# A minibinder against the DUF4326 domain of Iodobacter fluviatilis

The starting design was an 88-residue helical minibinder that laid its first and fourth helices against a DUF4326 domain-containing protein from Iodobacter fluviatilis. The effects described here were judged at the binding interface of computationally predicted structures, and none was measured.

Target sequence: MKISNRIIAVEVTEVANKDVGDKYDVYIGRGTPWGNPFPIGEDGMSREDVINKYRLYFEKEILTDPIKRKNILSLKGKILGCHCKPLPCHGDVIAEYLNTFKGDDD

Starting binder sequence: QSELELIRIQMMAQVDFMMGRVADDPDLRAKLSELMEMIESKPVTPKNLMESLDILQKYGREAFADDPEMRRDARDFFDHLREQLRNQ

A model of the two together, with the target as the first chain:
Amino acid sequence: MKISNRIIAVEVTEVANKDVGDKYDVYIGRGTPWGNPFPIGEDGMSREDVINKYRLYFEKEILTDPIKRKNILSLKGKILGCHCKPLPCHGDVIAEYLNTFKGDDD
Amino acid sequence: QSELELIRIQMMAQVDFMMGRVADDPDLRAKLSELMEMIESKPVTPKNLMESLDILQKYGREAFADDPEMRRDARDFFDHLREQLRNQ
Repeated sequence: MKISNRIIAVEVTEVANKDVGDKYDVYIGRGTPWGNPFPIGEDGMSREDVINKYRLYFEKEILTDPIKRKNILSLKGKILGCHCKPLPCHGDVIAEYLNTFKGDDD
Repeated sequence: QSELELIRIQMMAQVDFMMGRVADDPDLRAKLSELMEMIESKPVTPKNLMESLDILQKYGREAFADDPEMRRDARDFFDHLREQLRNQ
């Protein structure tokens, strides 16, 4: 039995609130490639609703498009800037994916 | 060096995002395509990226003209990149 000795240092992707002066690497608001296209309040949608819609959109449209997926993968290990924390946001969906991603970035 | 390349990647991702948004505007799409080529072809330096960012921000105002919230978010994105470049 051969035990893998490959050690991979994985930096944690985090979400920070830019409005409280927290440092961040990449802004992920709606006017960016990483934004949630579903605004809170449209059609009566709550914060939870838009995040749930974003999760489906992320899985169905972002991760299935090679260019968009590459753009998401470029955020690995970075601090993502939003307006939301400590409230939930779509950045949590991105961070969860990147923090569990195991090296399928070819 | 790797920080400049990350900034370049973000700018190229933003150009691509904006090209998708303005699919029905062939003049603006052509401008964005030229900008993409400029970003891809020039050496990765703070000066060159700053010049490209100025152009990208100008086109961003057009691309998001009908959605003030997206325009504001795009501006925040551009302002952050500009700050990062000034620190290089």

The binder's helix 1 ran from the target's Lys78, past Val26 and Trp34, to the loop holding Gly31, Thr32 and Pro33. Helix 4 followed the target from Arg30 to Tyr27 and Tyr24, with acidic binder residues forming salt bridges to Arg30 and Lys18. Each variant was made from the best design so far and compared with it.

## The Gly31 loop and the edge near Ser74

The first variant had histidine in place of the binder's Gln14, which hydrogen-bonded to the backbone of the target's Gly31. Predicted affinity decreased. Histidine kept the bond and reached the target's Pro33, but the binder's Asp73 and Ala74 lost packing against the same loop. The rigid ring may have disturbed the way the two helices shared that surface.

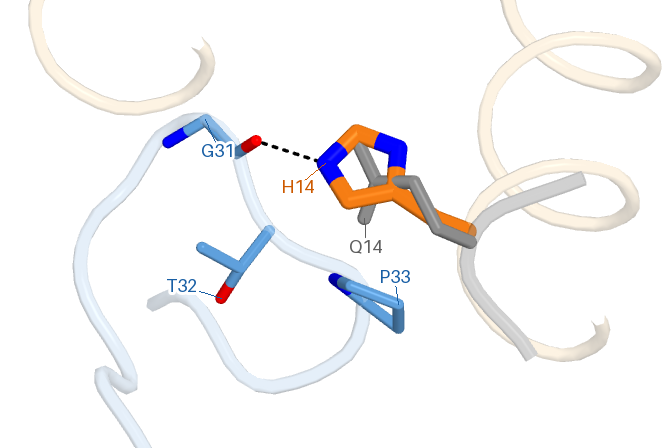
Histidine (orange) in place of the binder's Gln14 (gray), with the target's Gly31, Thr32 and Pro33 in blue. Only one of the repeated predictions is pictured each time, with dashes for its possible hydrogen bonds; only those that persist from model to model count as bonds in the text.

Next came leucine in place of the binder's Ala74, whose methyl group rested against the target's Gly31. The predicted effect was negative. Leucine only grazed Gly31, and the binder's Asp73 lost its hydrogen bond to the backbone of the target's Arg30. Glycine lets a helix approach closely, and a larger side chain probably spoiled that fit.

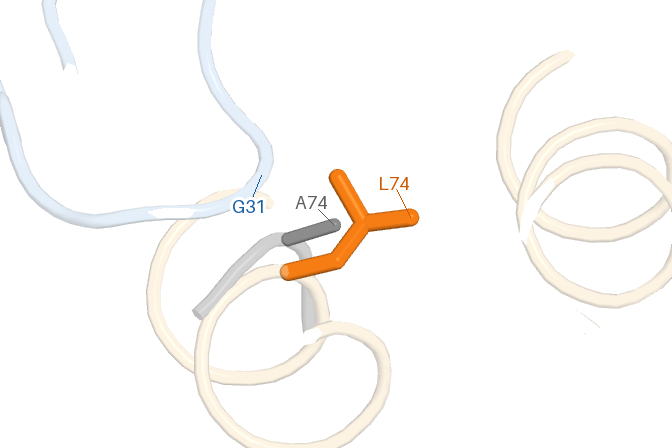
Leucine in place of the binder's Ala74, beside the target's Gly31.

Glutamate was tried in place of the binder's Ile9, which made only glancing contact with the target's Ser74. Predicted affinity fell. Glutamate was just as loosely engaged, and farther away the binder's His80 lost a hydrogen bond to the target's Tyr24. The new charge found no partner, but the local contacts do not really explain the result.

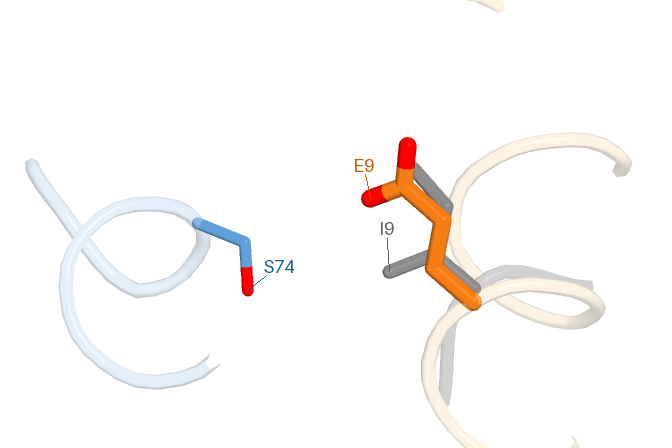
Glutamate in place of the binder's Ile9, near the target's Ser74.

## Between Tyr27 and Trp34

Another variant put glutamine in place of the binder's Asp73. The aspartate lay against the target's Tyr27, Gly29 and Arg30, hydrogen-bonding to Tyr27 and to the Arg30 backbone. Predicted affinity increased, and this became the best design so far. Glutamine kept both bonds while giving up the Gly29 contact. With no contact gained, one plausible explanation is that a neutral amide costs less to withdraw from water than a carboxylate does.

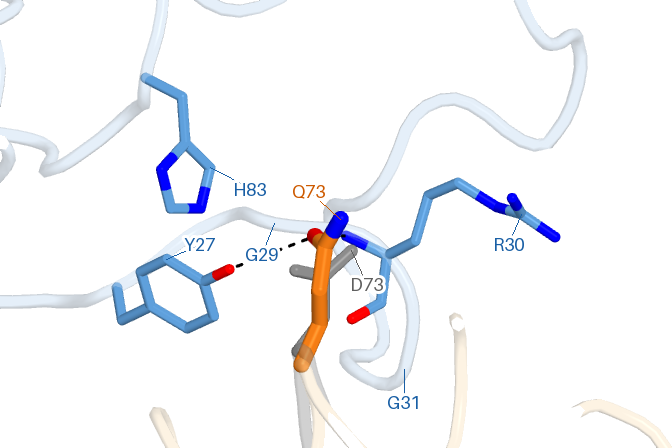
Glutamine in place of the binder's Asp73, with the target's Tyr27, Gly29, Arg30, Gly31 and His83.

On helix 1, isoleucine went in place of the binder's Ala13, which nestled among the target's Pro33, Trp34 and Asn71. The predicted effect was strongly negative. The complex could no longer be modelled with confidence, so there were no reliable new contacts to read. The space was probably too tight for a branched side chain.

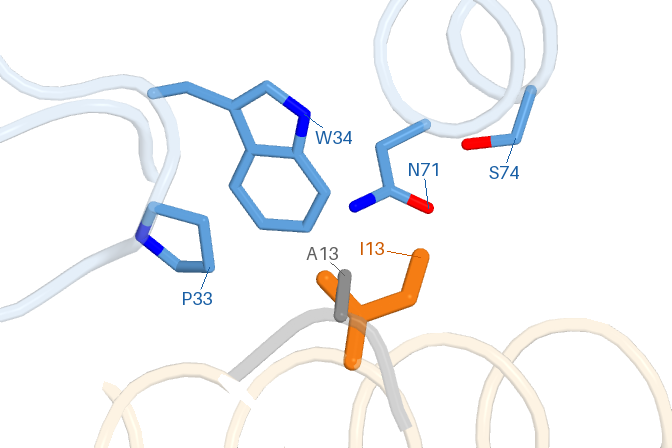
Isoleucine in place of the binder's Ala13, with the target's Pro33, Trp34, Asn71 and Ser74.

Histidine in place of the binder's Gln14, the residue bonded to the target's Gly31 backbone, was then tested alongside Gln73. Predicted affinity decreased. Histidine again held the bond and touched Pro33. The binder's Asp16 gained a salt bridge to the target's Lys68, but its Phe64 left Gly31 and its Asp76 parted from Lys18. In both backgrounds, the ring seemed to unsettle contacts elsewhere.

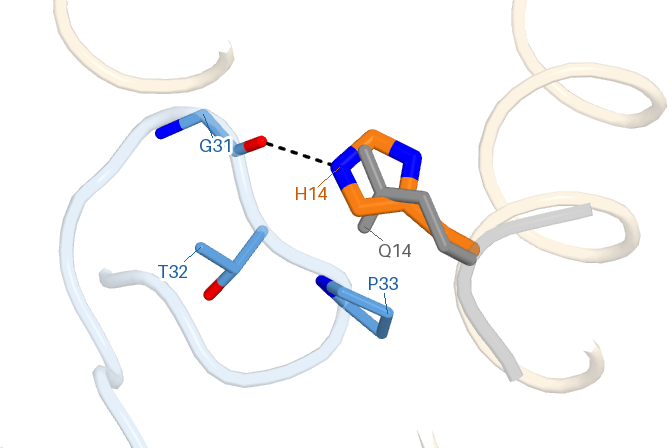
Histidine in place of the binder's Gln14, next to the target's Gly31, Thr32 and Pro33.

A double variant carried lysine in place of the binder's Gln10 and glutamate in place of its Gln73. Gln10 lay against the target's Val26 and Trp34, while Gln73 engaged Tyr27 and Arg30. Predicted affinity dropped sharply. Lysine kept the packing and bonded to the backbone of the target's Asp25, a bond that the binder's His80 lost. Glutamate no longer bonded to the Arg30 backbone. Either new charge could have been costly in such close quarters, and their effects cannot be separated.

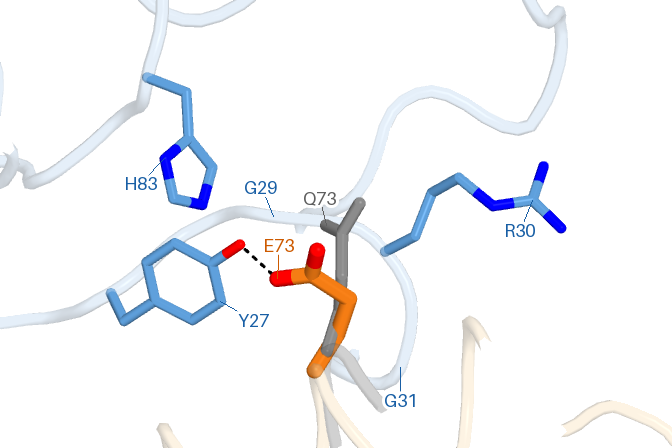
Glutamate in place of the binder's Gln73, with the target's Tyr27, Gly29, Arg30, Gly31 and His83.

## The two ends of helix 1

The binder's Leu6 leaned on the target's Lys78, and the next variant had isoleucine in place of that leucine. The predicted effect was large and negative. Isoleucine hardly reached Lys78. Although the two residues are isomers, isoleucine branches closer to the backbone, which probably kept its bulk away from the lysine's hydrocarbon stem.

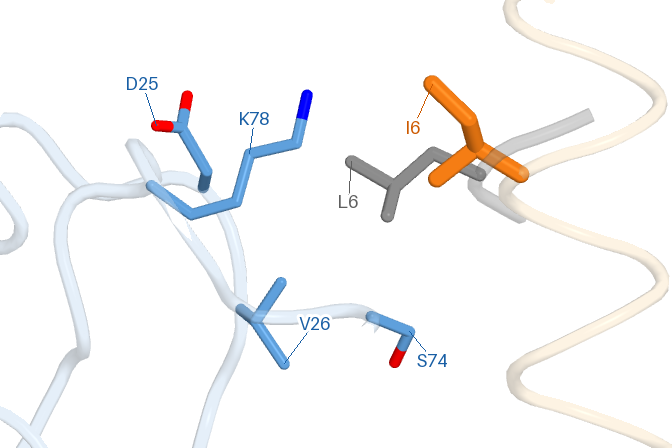
Isoleucine in place of the binder's Leu6, with the target's Asp25, Val26, Ser74 and Lys78.

Phenylalanine in place of the same Leu6 was then combined with glutamate in place of the binder's Gly20, which had no lasting contact with the target. The predicted effect was positive, and both mutations were carried forward. The ring spread across the target's Asp25, Val26 and Lys78, while Glu20 formed a salt bridge with Lys68. The binder's Asp16 also gained a hydrogen bond to the target's Asn71, though its Phe77 drew away from Tyr27 and Trp34. Broader packing, the charge pair or the replacement of a helix-weakening glycine could each have helped.

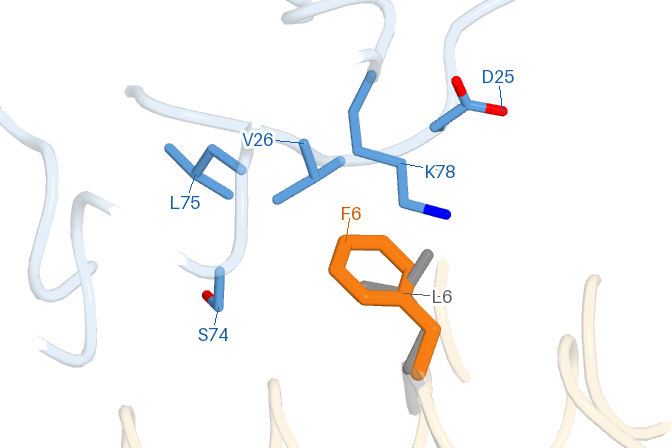
Phenylalanine in place of the binder's Leu6, with the target's Asp25, Val26, Ser74, Leu75 and Lys78.

## Lys18, Tyr27 and the Thr32 loop

On helix 4, asparagine was tried in place of the binder's Asp76, which formed a salt bridge with the target's Lys18 and touched Tyr27. Predicted affinity rose, making this the best design so far. Asparagine lay against both target residues and hydrogen-bonded to each, although the binder's Gln73 and Gln84 lost their bonds to the target's backbone. An amide can both donate and accept hydrogen bonds, which may have been worth more here than an exposed charge pair.

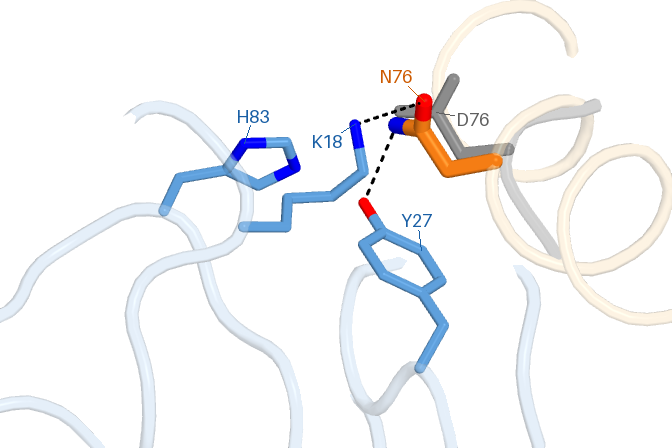
Asparagine in place of the binder's Asp76, with the target's Lys18, Tyr27 and His83.

The following variant had asparagine in place of the binder's Phe17 and threonine in place of its Phe77. Phe17 covered the target's Gly31, Thr32 and Pro33, and Phe77 by now touched only Thr32. Predicted affinity decreased steeply. Thr77 still met Thr32, but Asn17 reached only Pro33, and the binder's Asn76 lost its bond to Tyr27. Uncovering the loop is a likely cause, though losing either ring might also have weakened the binder's own packing.

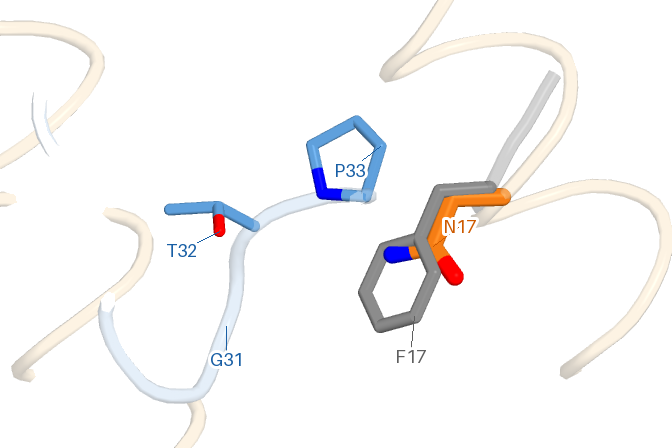
Asparagine in place of the binder's Phe17, with the target's Gly31, Thr32 and Pro33.

## Lys68 and the Val26–Trp34 patch

Arginine in place of the binder's Glu20 reversed the charge of the residue paired with the target's Lys68. Predicted affinity was essentially unchanged. Arginine formed a salt bridge with the target's Asp65 instead, while lying against the like-charged Lys68. With partners of both signs nearby, this position could apparently accommodate either charge. Glu20 was retained.

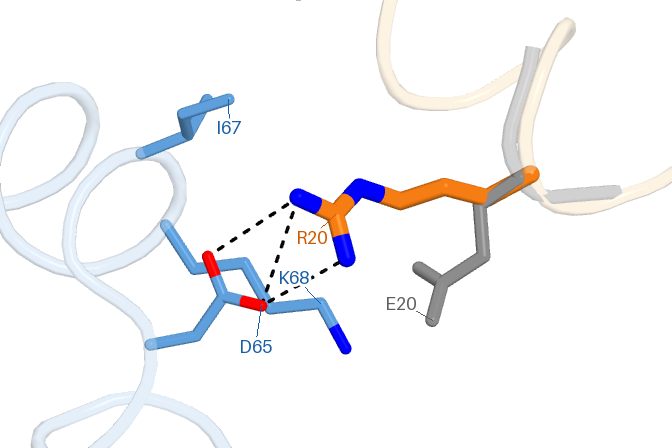
Arginine in place of the binder's Glu20, with the target's Asp65, Ile67 and Lys68.

Methionine was placed next, in place of the binder's Gln10 against the target's Val26 and Trp34. The predicted effect was about neutral, and the mutation was not kept. Methionine preserved those contacts and added Leu75, while the binder's Phe77 came against Val26, Tyr27 and Trp34. The nonpolar patch seemed to accept either uncharged chain, and extra contacts did not translate into a predicted gain.

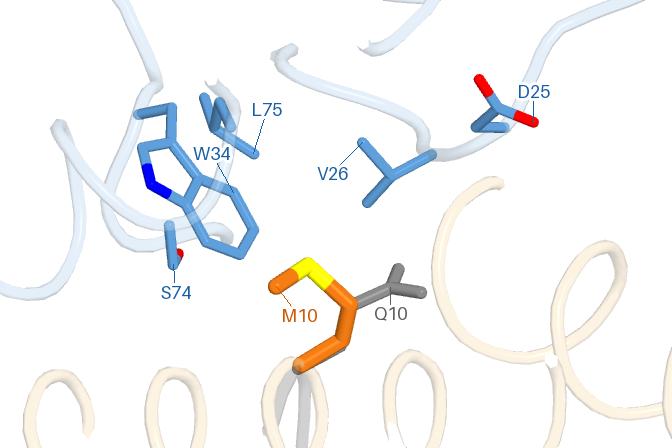
Methionine in place of the binder's Gln10, with the target's Asp25, Val26, Trp34, Ser74 and Leu75.

## Around Arg30 and Pro33

One variant paired valine in place of the binder's Phe17 with aspartate in place of its Gln73. Phe17 spanned the target's Gly31 to Pro33, and Gln73 at this stage only rested on Arg30. The predicted effect was heavily negative. Aspartate recovered its original contacts, but valine touched only Pro33. Aspartate had already compared poorly with glutamine, so the loss cannot be assigned to valine alone. Still, both variants that shrank Phe17 lost the same coverage of the loop.

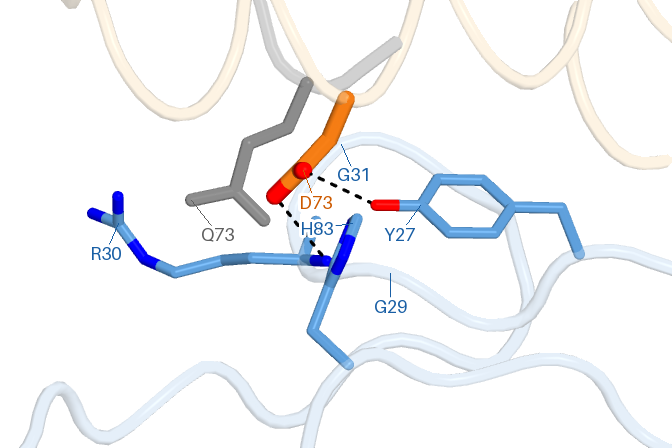
Aspartate in place of the binder's Gln73, with the target's Tyr27, Gly29, Arg30, Gly31 and His83.

Methionine in place of the binder's Gln14 changed the side chain that bonded to the target's Gly31 backbone. Predicted affinity held about level, and Gln14 stayed. Methionine gave up the bond and settled against Pro33. Packing may have compensated, with a flexible chain fitting more easily than histidine's ring had.

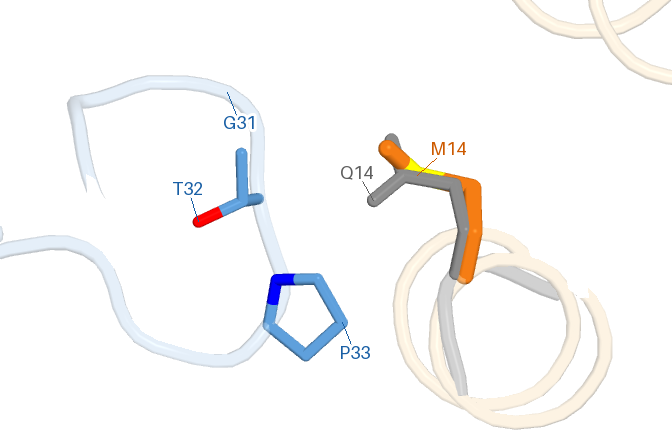
Methionine in place of the binder's Gln14, with the target's Gly31, Thr32 and Pro33.

In a binder loop, glutamate went in place of Asp67, which formed a salt bridge with the target's Arg30. There was little change in predicted affinity, and the mutation was left behind. Glutamate made no persistent contact with the target, suggesting that the original bridge contributed little.

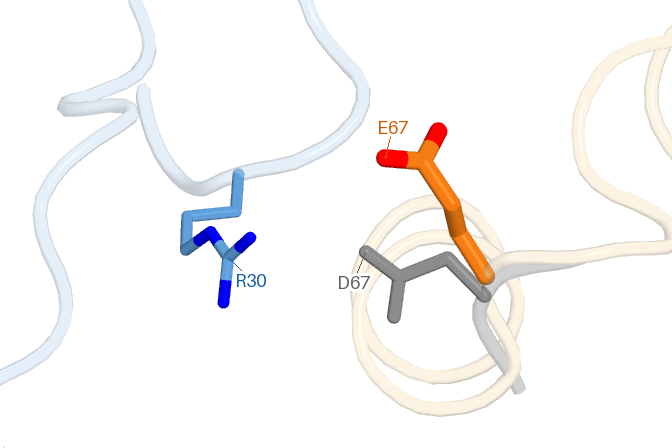
Glutamate in place of the binder's Asp67, near the target's Arg30.

Arginine was tried in place of the binder's Ala13, which then sat against the target's Trp34 and Asn71. Predicted affinity decreased greatly. Arginine touched Pro33 and Asn71 but not Trp34, and the binder's Asp16 lost its contacts with Ile67 and Asn71. As with isoleucine, added bulk probably kept helix 1 from seating closely.

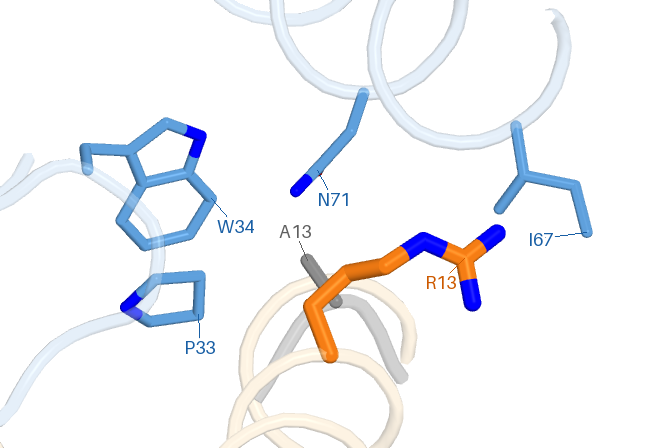
Arginine in place of the binder's Ala13, with the target's Pro33, Trp34, Ile67 and Asn71.

## What the target wants from a binder

The best design overall carried phenylalanine in place of Leu6, glutamate in place of Gly20, glutamine in place of Asp73 and asparagine in place of Asp76. Its interface was modelled confidently, and its predicted affinity was far above that of the starting design.

Final binder sequence: QSELEFIRIQMMAQVDFMMERVADDPDLRAKLSELMEMIESKPVTPKNLMESLDILQKYGREAFADDPEMRRQARNFFDHLREQLRNQ

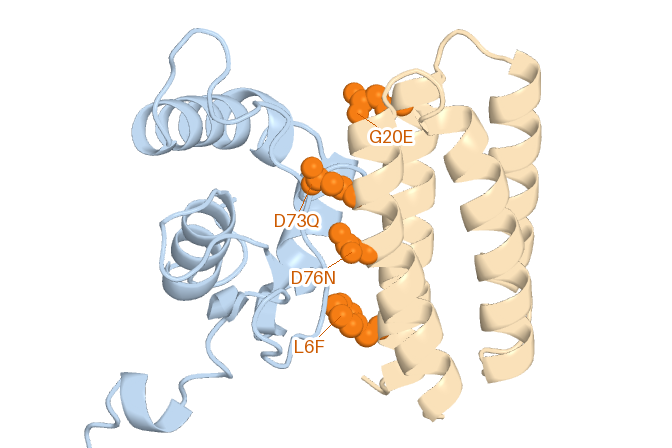
The final complex, with the target in pale blue, the binder in pale orange and the side chains that differ from the start as orange spheres.

The predictions favor small residues where the binder's helices approach most closely: alanine at position 13, against the target's Trp34 and Asn71, and at position 74, against Gly31. They favor a nonpolar side chain at position 6 that reaches the target's Lys78, as leucine and phenylalanine did. They also support keeping the binder's Phe17 over the Gly31–Pro33 loop, although it was changed only alongside other mutations.

Along helix 4, the predictions favor neutral amides over aspartate, with glutamine at position 73 beside the target's Arg30 and asparagine at position 76 against Lys18 and Tyr27. Other binder positions were more forgiving: 10 and 14 accepted glutamine or methionine, 20 either charge, and 67 either acid. The changes the predictions argue against are added bulk at positions 13 and 74, isoleucine at 6, glutamate at 9, histidine at 14, and lysine at 10 together with glutamate at 73.